# Side-chain swaps in a nanobody against dynein light chain

## The starting design

The starting design is a 116-residue nanobody (VHH) that sits against the helices and N-terminal strand of dynein light chain.

Target sequence: MSQVPIVKAFDMPEELKEEVFTVSLEAMENSMLEREIAATIKKELDKKCGKTWHVIVGKNFGSYVTHEKGCFIYYYIGSYAFLVFKSA

Starting nanobody: QVQLQESGGGLVQPGGSLRLSCAASGDVFSISIVGWYRQSPGKQRELVATITRSGLTLHVYSVKGRFTISRENAKNAWYLQMNSLKPEDTGVYYCHARLRSGRYSWGQGTQVTVSS

Predicted complex (target, then binder):
Amino acid sequence: MSQVPIVKAFDMPEELKEEVFTVSLEAMENSMLEREIAATIKKELDKKCGKTWHVIVGKNFGSYVTHEKGCFIYYYIGSYAFLVFKSA
Amino acid sequence: QVQLQESGGGLVQPGGSLRLSCAASGDVFSISIVGWYRQSPGKQRELVATITRSGLTLHVYSVKGRFTISRENAKNAWYLQMNSLKPEDTGVYYCHARLRSGRYSWGQGTQVTVSS
Repeated sequence: MSQVPIVKAFDMPEELKEEVFTVSLEAMENSMLEREIAATIKKELDKKCGKTWHVIVGKNFGSYVTHEKGCFIYYYIGSYAFLVFKSA
Repeated sequence: QVQLQESGGGLVQPGGSLRLSCAASGDVFSISIVGWYRQSPGKQRELVATITRSGLTLHVYSVKGRFTISRENAKNAWYLQMNSLKPEDTGVYYCHARLRSGRYSWGQGTQVTVSS
């Protein structure tokens, strides 16, 4: 199973995007439940990149959020959509 | 603690192939994810591909269809098969391990040069 992330929108440095992709893949390894995947990503980012991150994982959703500069990415890995952003 | 050692780099013509290897020793059971990164001259180190313990893989778009990350479970070894190499792929390739503790380990790197 090989995945290529498809980025739909972002405001994020490349190093942080790479970390987000890696953490996402790790979260997907340990669960098929969207809520558990989101929780894992959020917890890892809070730990390594400072609080406070918010993560939504699903297959078909709309979103409109306010985020800190440099701390937003919306992407697909496989059939899952991920919305990952930091907000105070 | 985990130690990583890369091998398999070298000089190759455009369109050629190389296979990089990464051997892990030490507390190898603590490894959760392994990745290959590269650093081209004058650029920052960038992710190329990553693989989980169960074999779930992710490749960046620029190497899609050309590079394949894999692992050999019994040997605590990981590989990057690089096909259809381009001059843009020139750089130092690093093996990187993420540990369950949240710590990282980097290899020393292996040079890949793609030149006619």

Residues are numbered sequentially along each chain, without an antibody numbering scheme. All structures and binding effects described here are computed, not measured.

In CDR2, the binder's T57 and H59 pair backbone to backbone with target Q3, L58 lies against target P5 and L25, and T52, R53 and S54 hydrogen-bond to target E29. In CDR1, S32 bonds to target E26 and I33 rests on target T22. In CDR3, R98 forms salt bridges with target E19 and E26, while G102 and Y104 reach target K48.

Every swap is in the binder. Each variant is built on and compared with the reference, the best design up to that point.

## H59G

In our computational screen, H59G is predicted to weaken binding. Glycine keeps the backbone pairing with target Q3 but loses histidine's hydrogen bond to target S2. That loss, perhaps with added backbone flexibility, seems to outweigh a new contact between binder L58 and target I77. The reference is unchanged.

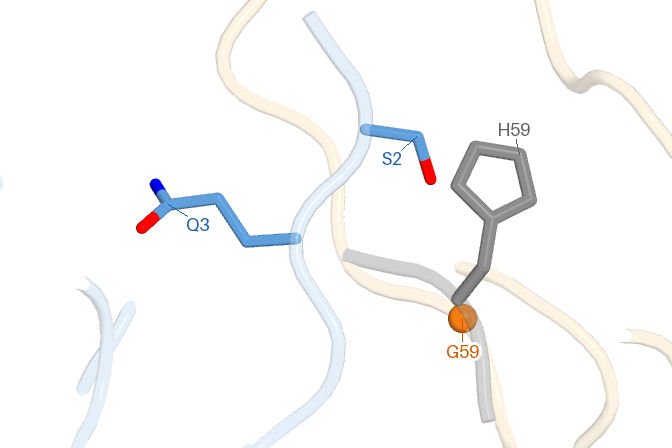
H59G beside target S2 and Q3, with the old side chain in gray, the new one in orange and target residues in blue. Here and below, any dashes link polar atoms that lie close in one sampled model; only those that persist from model to model count as bonds in the text.

## G102S

For G102S, predicted binding to the target is about steady. A backbone hydrogen bond from this CDR3 position to target K48 gives way to a hydrogen bond with target K47, apparently an even trade. The swap is not kept.

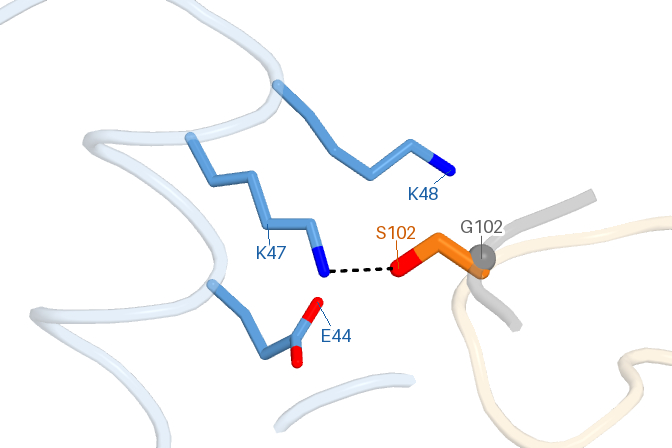
G102S with target E44, K47 and K48.

## F29S/S101D

Following F29S/S101D, the modelled complex is about equally stable. Binder position 29, in CDR1, has no lasting target contact before or after. In CDR3, S101 only grazes target K47, and aspartate finds no regular partner. Little changes at the interface, and neither swap is kept.

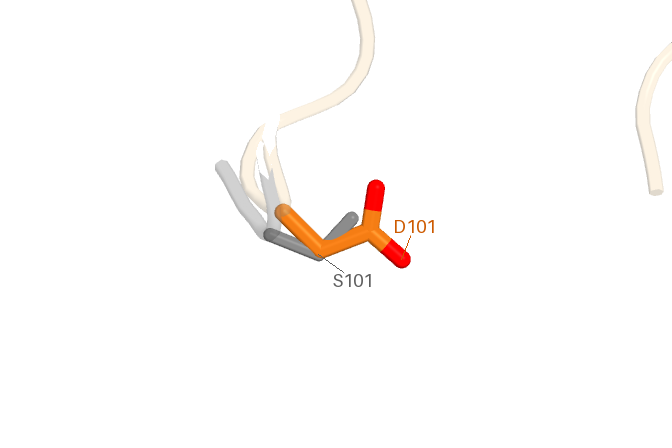
S101D, with no target residue near enough to be drawn.

## L58P/R98K

Per the model, binding after L58P/R98K moves sharply downward. The variant has no reliable placement on the target, so its contacts are unknown. Proline removes the leucine that covers target P5 and L25, while lysine replaces the arginine bridging target E19 and E26. This pair cannot separate the two effects, and the reference stands.

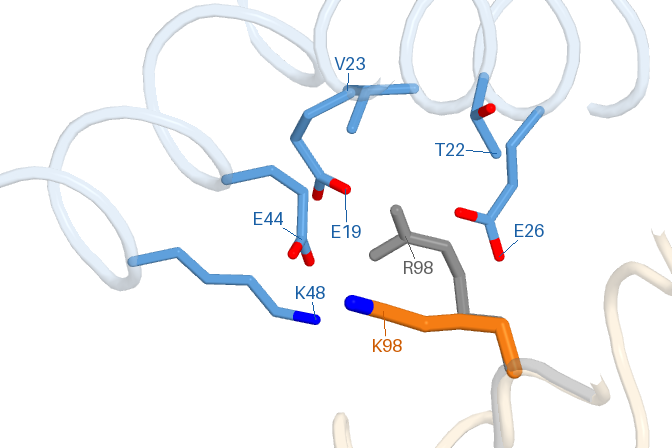
R98K laid onto the earlier design's pose, with target residues including E19, E26 and K48.

## T50E/G102W

The predicted effect of T50E/G102W is favorable for binding. In CDR2, T50 only brushes target T22 and L25, whereas the longer glutamate rests on T22 and hydrogen-bonds to it. Tryptophan replaces glycine's backbone bond to target K48 with packing across target E19, V23, E44 and K48, plus hydrogen bonding to E44. Its broad ring suits a surface offering both a valine and the carbon stems of charged side chains.

Binder R98 also loses its close approach to the like-charged target K48, while binder T57 loses its bond to target S2. The gain belongs to the two swaps jointly, and this variant becomes the reference.

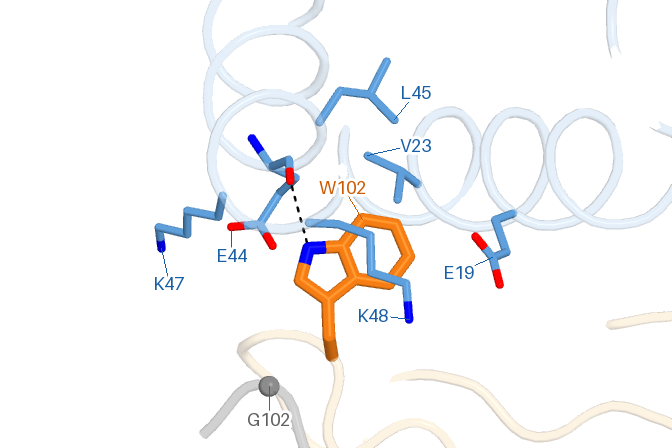
G102W among target E19, V23, E44, L45, K47 and K48.

## S32G/L58R

In our computational screen, S32G/L58R is predicted to weaken binding greatly, and no dependable pose emerges. Glycine cannot offer serine's hydroxyl to target E26, and arginine brings a charge to the nonpolar patch at target P5 and L25. Either could contribute, and both are dropped.

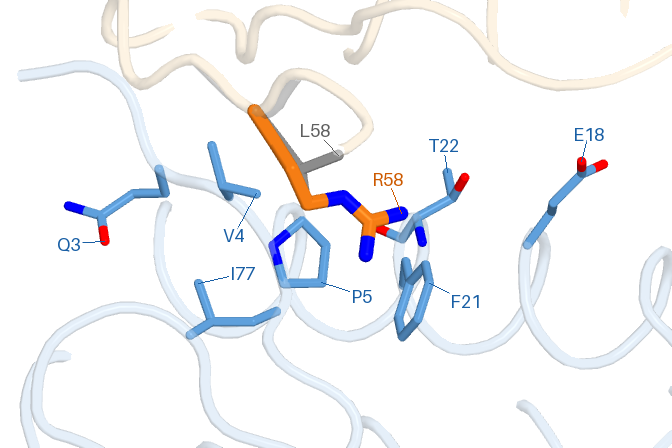
L58R laid onto the earlier design's pose, with target residues including P5, F21 and I77.

## T57L

For T57L, predicted binding is lower. Leucine keeps the backbone pairing with target Q3 and adds packing on target M1 and S2, so the contacts alone do not explain the decline. Its bulk may fit poorly beside the end of the target chain. The reference retains threonine.

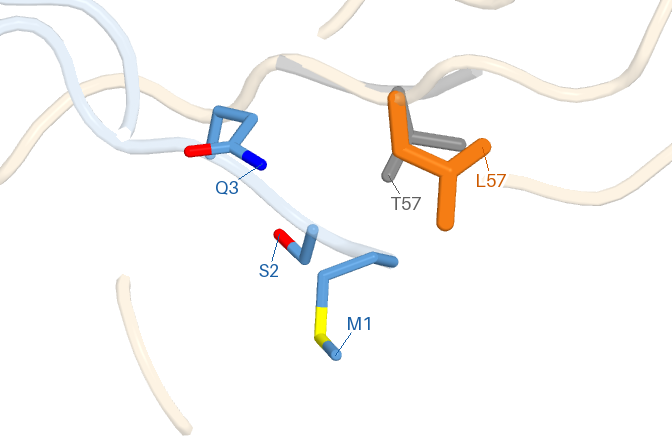
T57L beside target M1, S2 and Q3.

## T52V/L58Y/R98G

Following T52V/L58Y/R98G, the complex is predicted to be far less stable, with no trustworthy pose. Valine lacks the hydroxyl that binder T52 offers target E29, and tyrosine needs more room than leucine at target P5 and L25. Glycine removes the salt bridges that R98 makes in the reference with target E26 and E44. The cause cannot be narrowed to one swap, and none is kept.

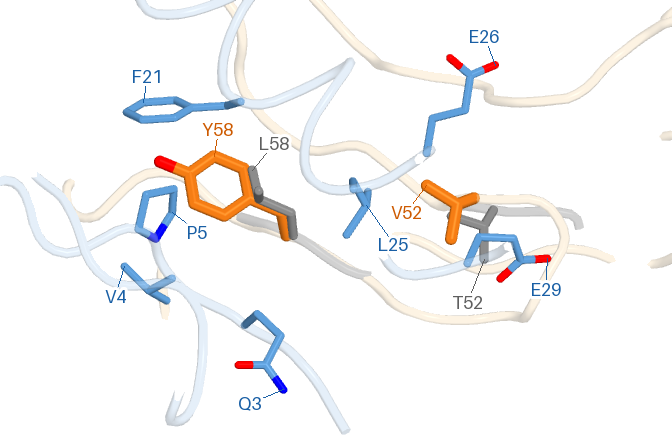
L58Y and T52V laid onto the earlier design's pose, with target residues including P5, L25 and E29.

## S32K/R53H/L56I

Per the model, binding after S32K/R53H/L56I falls steeply. Lysine turns the hydrogen bond with target E26 into a salt bridge, and H53 makes a backbone bond to target E29, which R53 scarcely reaches. However, L56 lies firmly on target L25 and M28, whereas I56 only skims target L25 and E29. Lost nonpolar packing may outweigh the polar gains, though no swap is isolated. The reference stays.

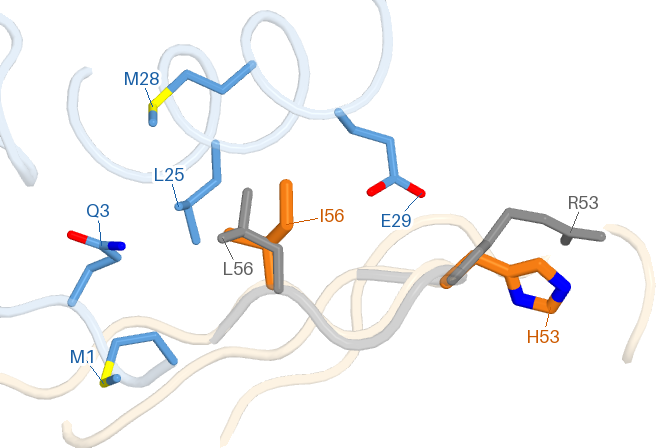
L56I and R53H with target residues including L25, M28 and E29.

## T57A

T57A has a favorable predicted effect on binding. Alanine keeps the backbone pairing with target Q3, extends it to target M1 and rests against target S2. Nearby, binder L58 gains packing on target Q3 and F21, and binder E50 on target L25. Together with the leucine result, this suggests that a small side chain lets CDR2 settle closer to the target strand. This variant becomes the reference.

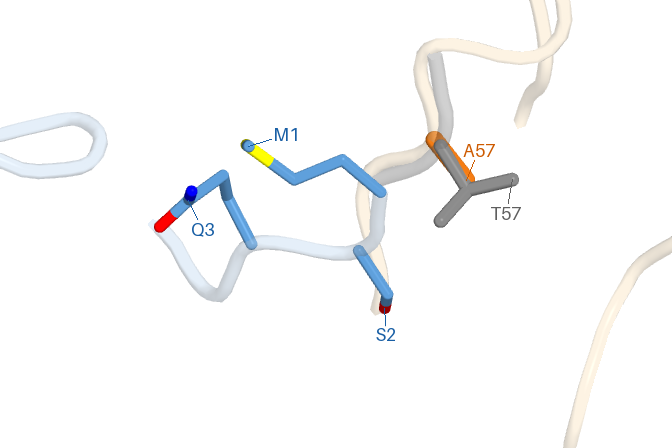
T57A beside target M1, S2 and Q3.

## A57T/W102G/R103Q

In our computational screen, A57T/W102G/R103Q is predicted to weaken binding. Threonine gives up the contacts with target M1 and S2, and glycine leaves only a faint touch on target K48 where the ring covered target V23, E44 and K48. Binder position 103 has no lasting contact in either form.

Binder I33, E50 and L58 each lose some packing, and new bonds from binder R98 and Y104 to target E19 do not appear to compensate. The two reversions are the likely cause, and the reference is unchanged.

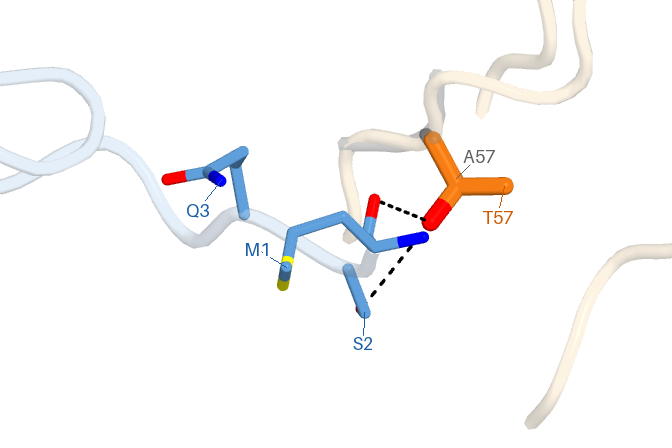
A57T beside target M1, S2 and Q3.

## V34A/R53K/R103Q

For V34A/R53K/R103Q, predicted binding is higher. Binder positions 34 and 103 make no regular target contact, and position 53 only grazes target E29 with either side chain, so direct contacts do not explain the gain. Elsewhere, binder S101 gains a hydrogen bond to target E44 and binder W102 reaches target L45, which may reflect a small adjustment of CDR3. All three swaps enter the reference, with none individually credited.

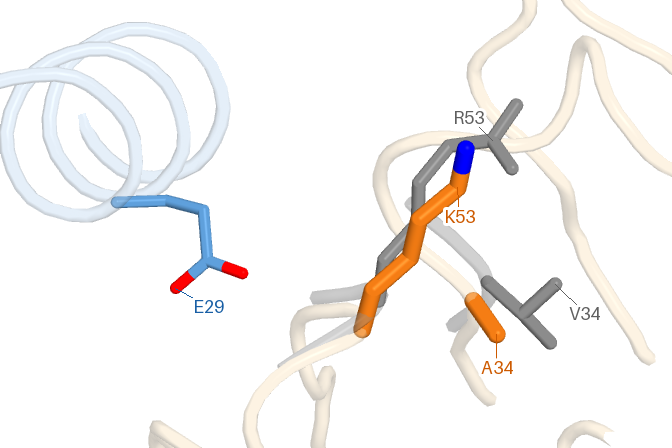
R53K and V34A, with target E29.

## L58P

Following L58P, the modelled complex is far less stable and has no reliable pose. In the reference, L58 nestles among target Q3, P5, F21, L25 and I77. Proline probably cannot fill this pocket and may distort the backbone pairing on either side. This swap alone suffices for a large predicted loss, and leucine stays.

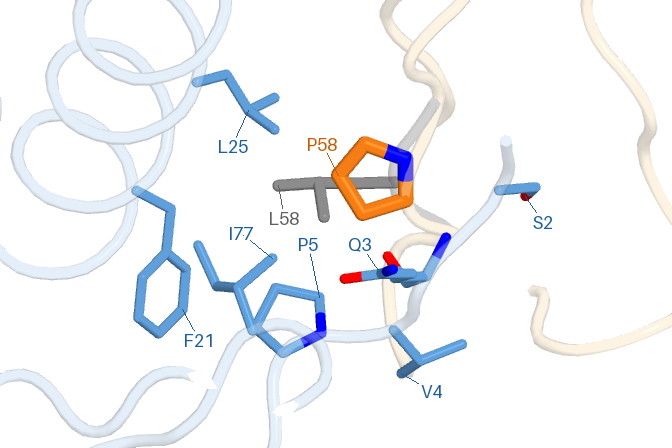
L58P with target residues including Q3, P5, F21, L25 and I77.

## T52I/H59N

Per the model, binding after T52I/H59N drops markedly. Asparagine preserves histidine's bonds to target S2 and Q3. Isoleucine still lies on target L25 and E29 but cannot hydrogen-bond to E29 through its side chain. Binder S54 also loses its bonds to that glutamate, and binder A57 its pairing with target M1. The broken network points toward T52I, although that swap is not tested alone. Neither is kept.

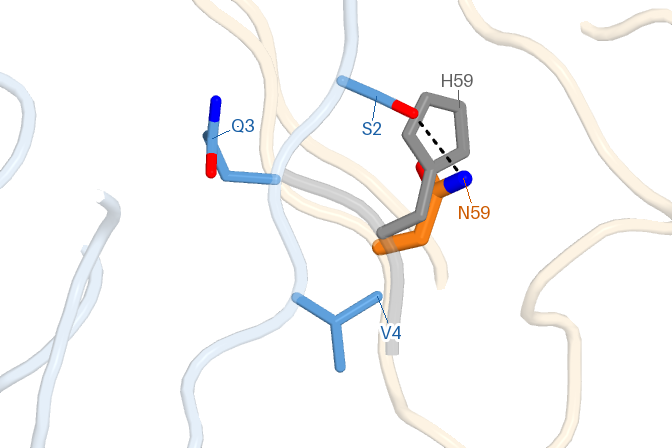
H59N beside target S2, Q3 and V4.

## S32T

The predicted effect of S32T is roughly neutral for binding. Threonine retains the hydroxyl and the hydrogen bond to target E26, and its extra methyl group adds no evident contact. The reference keeps serine.

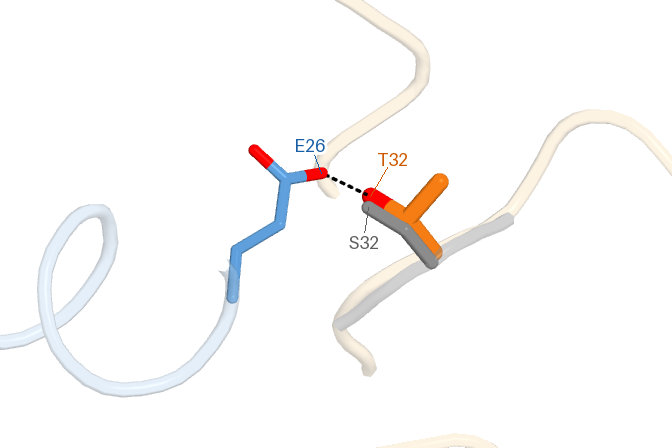
S32T beside target E26.

## S54T/L58R

In our computational screen, S54T/L58R is predicted to weaken binding severely, leaving no well-defined pose. Binder S54 bonds to target E29, which threonine could in principle also do. Arginine, by contrast, would put a charge into the leucine's pocket at target F21, L25 and I77. It is the likelier cause, but remains confounded with S54T. Both swaps are dropped.

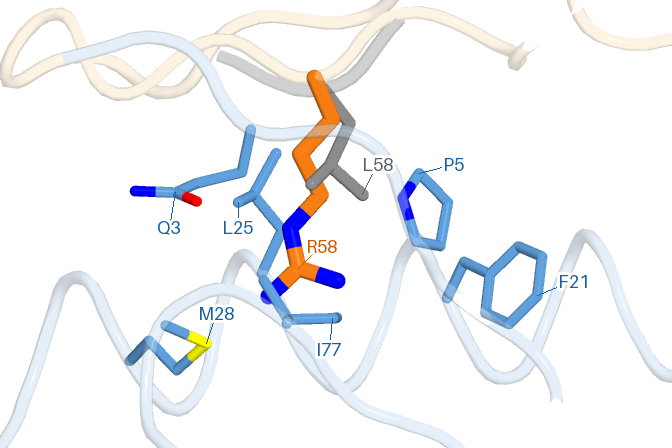
L58R laid onto the earlier design's pose, with target residues including P5, F21, L25 and I77.

## L58Y

For L58Y, predicted binding is much lower, again without a dependable pose. The rigid ring and polar hydroxyl probably cannot be accommodated where leucine fits among target P5, F21, L25 and I77. The reference is unchanged.

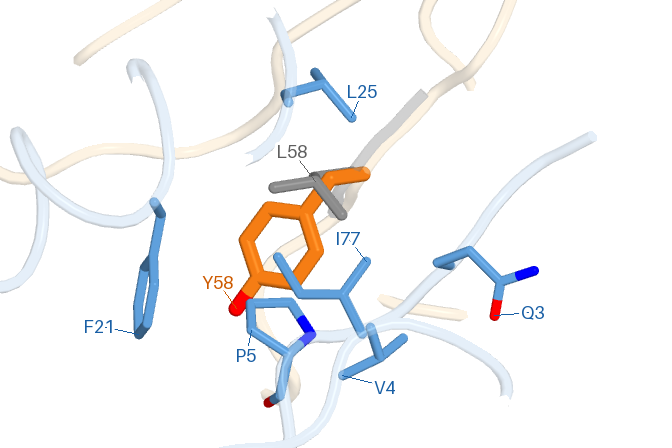
L58Y laid onto the earlier design's pose, with target residues including P5, F21, L25 and I77.

## The final design

The best design overall carries V34A/T50E/R53K/T57A/G102W/R103Q. It is predicted to bind far better than the starting design, and its interface is modelled with confidence.

Final nanobody: QVQLQESGGGLVQPGGSLRLSCAASGDVFSISIAGWYRQSPGKQRELVAEITKSGLALHVYSVKGRFTISRENAKNAWYLQMNSLKPEDTGVYYCHARLRSWQYSWGQGTQVTVSS

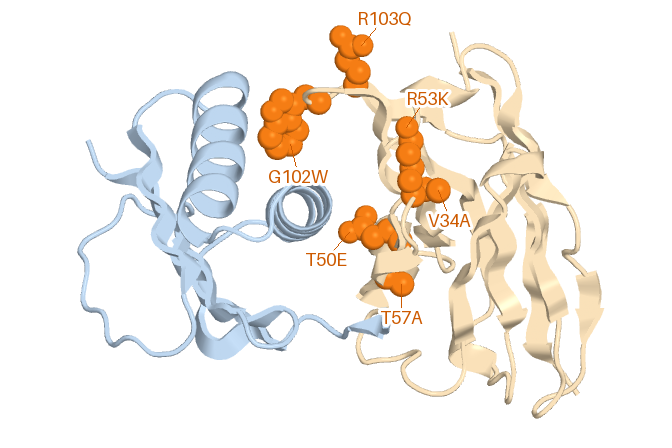
The whole final complex, with the target in pale blue, the binder in pale orange and side chains that differ from the start as orange spheres.

## What the target wants from a binder

The predictions favor a CDR2 that pairs closely with the target's N-terminal strand and sets L58 into the pocket at target P5, F21, L25 and I77. On either side, they favor a small alanine at binder position 57 and a side chain at 59, such as histidine, that bonds to target S2.

Along the target helices, the favored design offers hydroxyls from binder T52 and S54 to target E29, and serine or threonine at binder position 32 to target E26. Binder L56 covers target L25 and M28, E50 bonds to target T22, and R98 bridges target E26 and E44. The large ring of W102 spans target V23, E44, L45 and K48. Support for most of these choices comes from combined swaps, so their individual contributions remain uncertain.

The predictions argue against proline, tyrosine and probably arginine at binder position 58, bulk at 57 and glycine at 59. More tentatively, they disfavor removing the hydroxyl at 52 or trading leucine's packing at 56 for polar contacts elsewhere.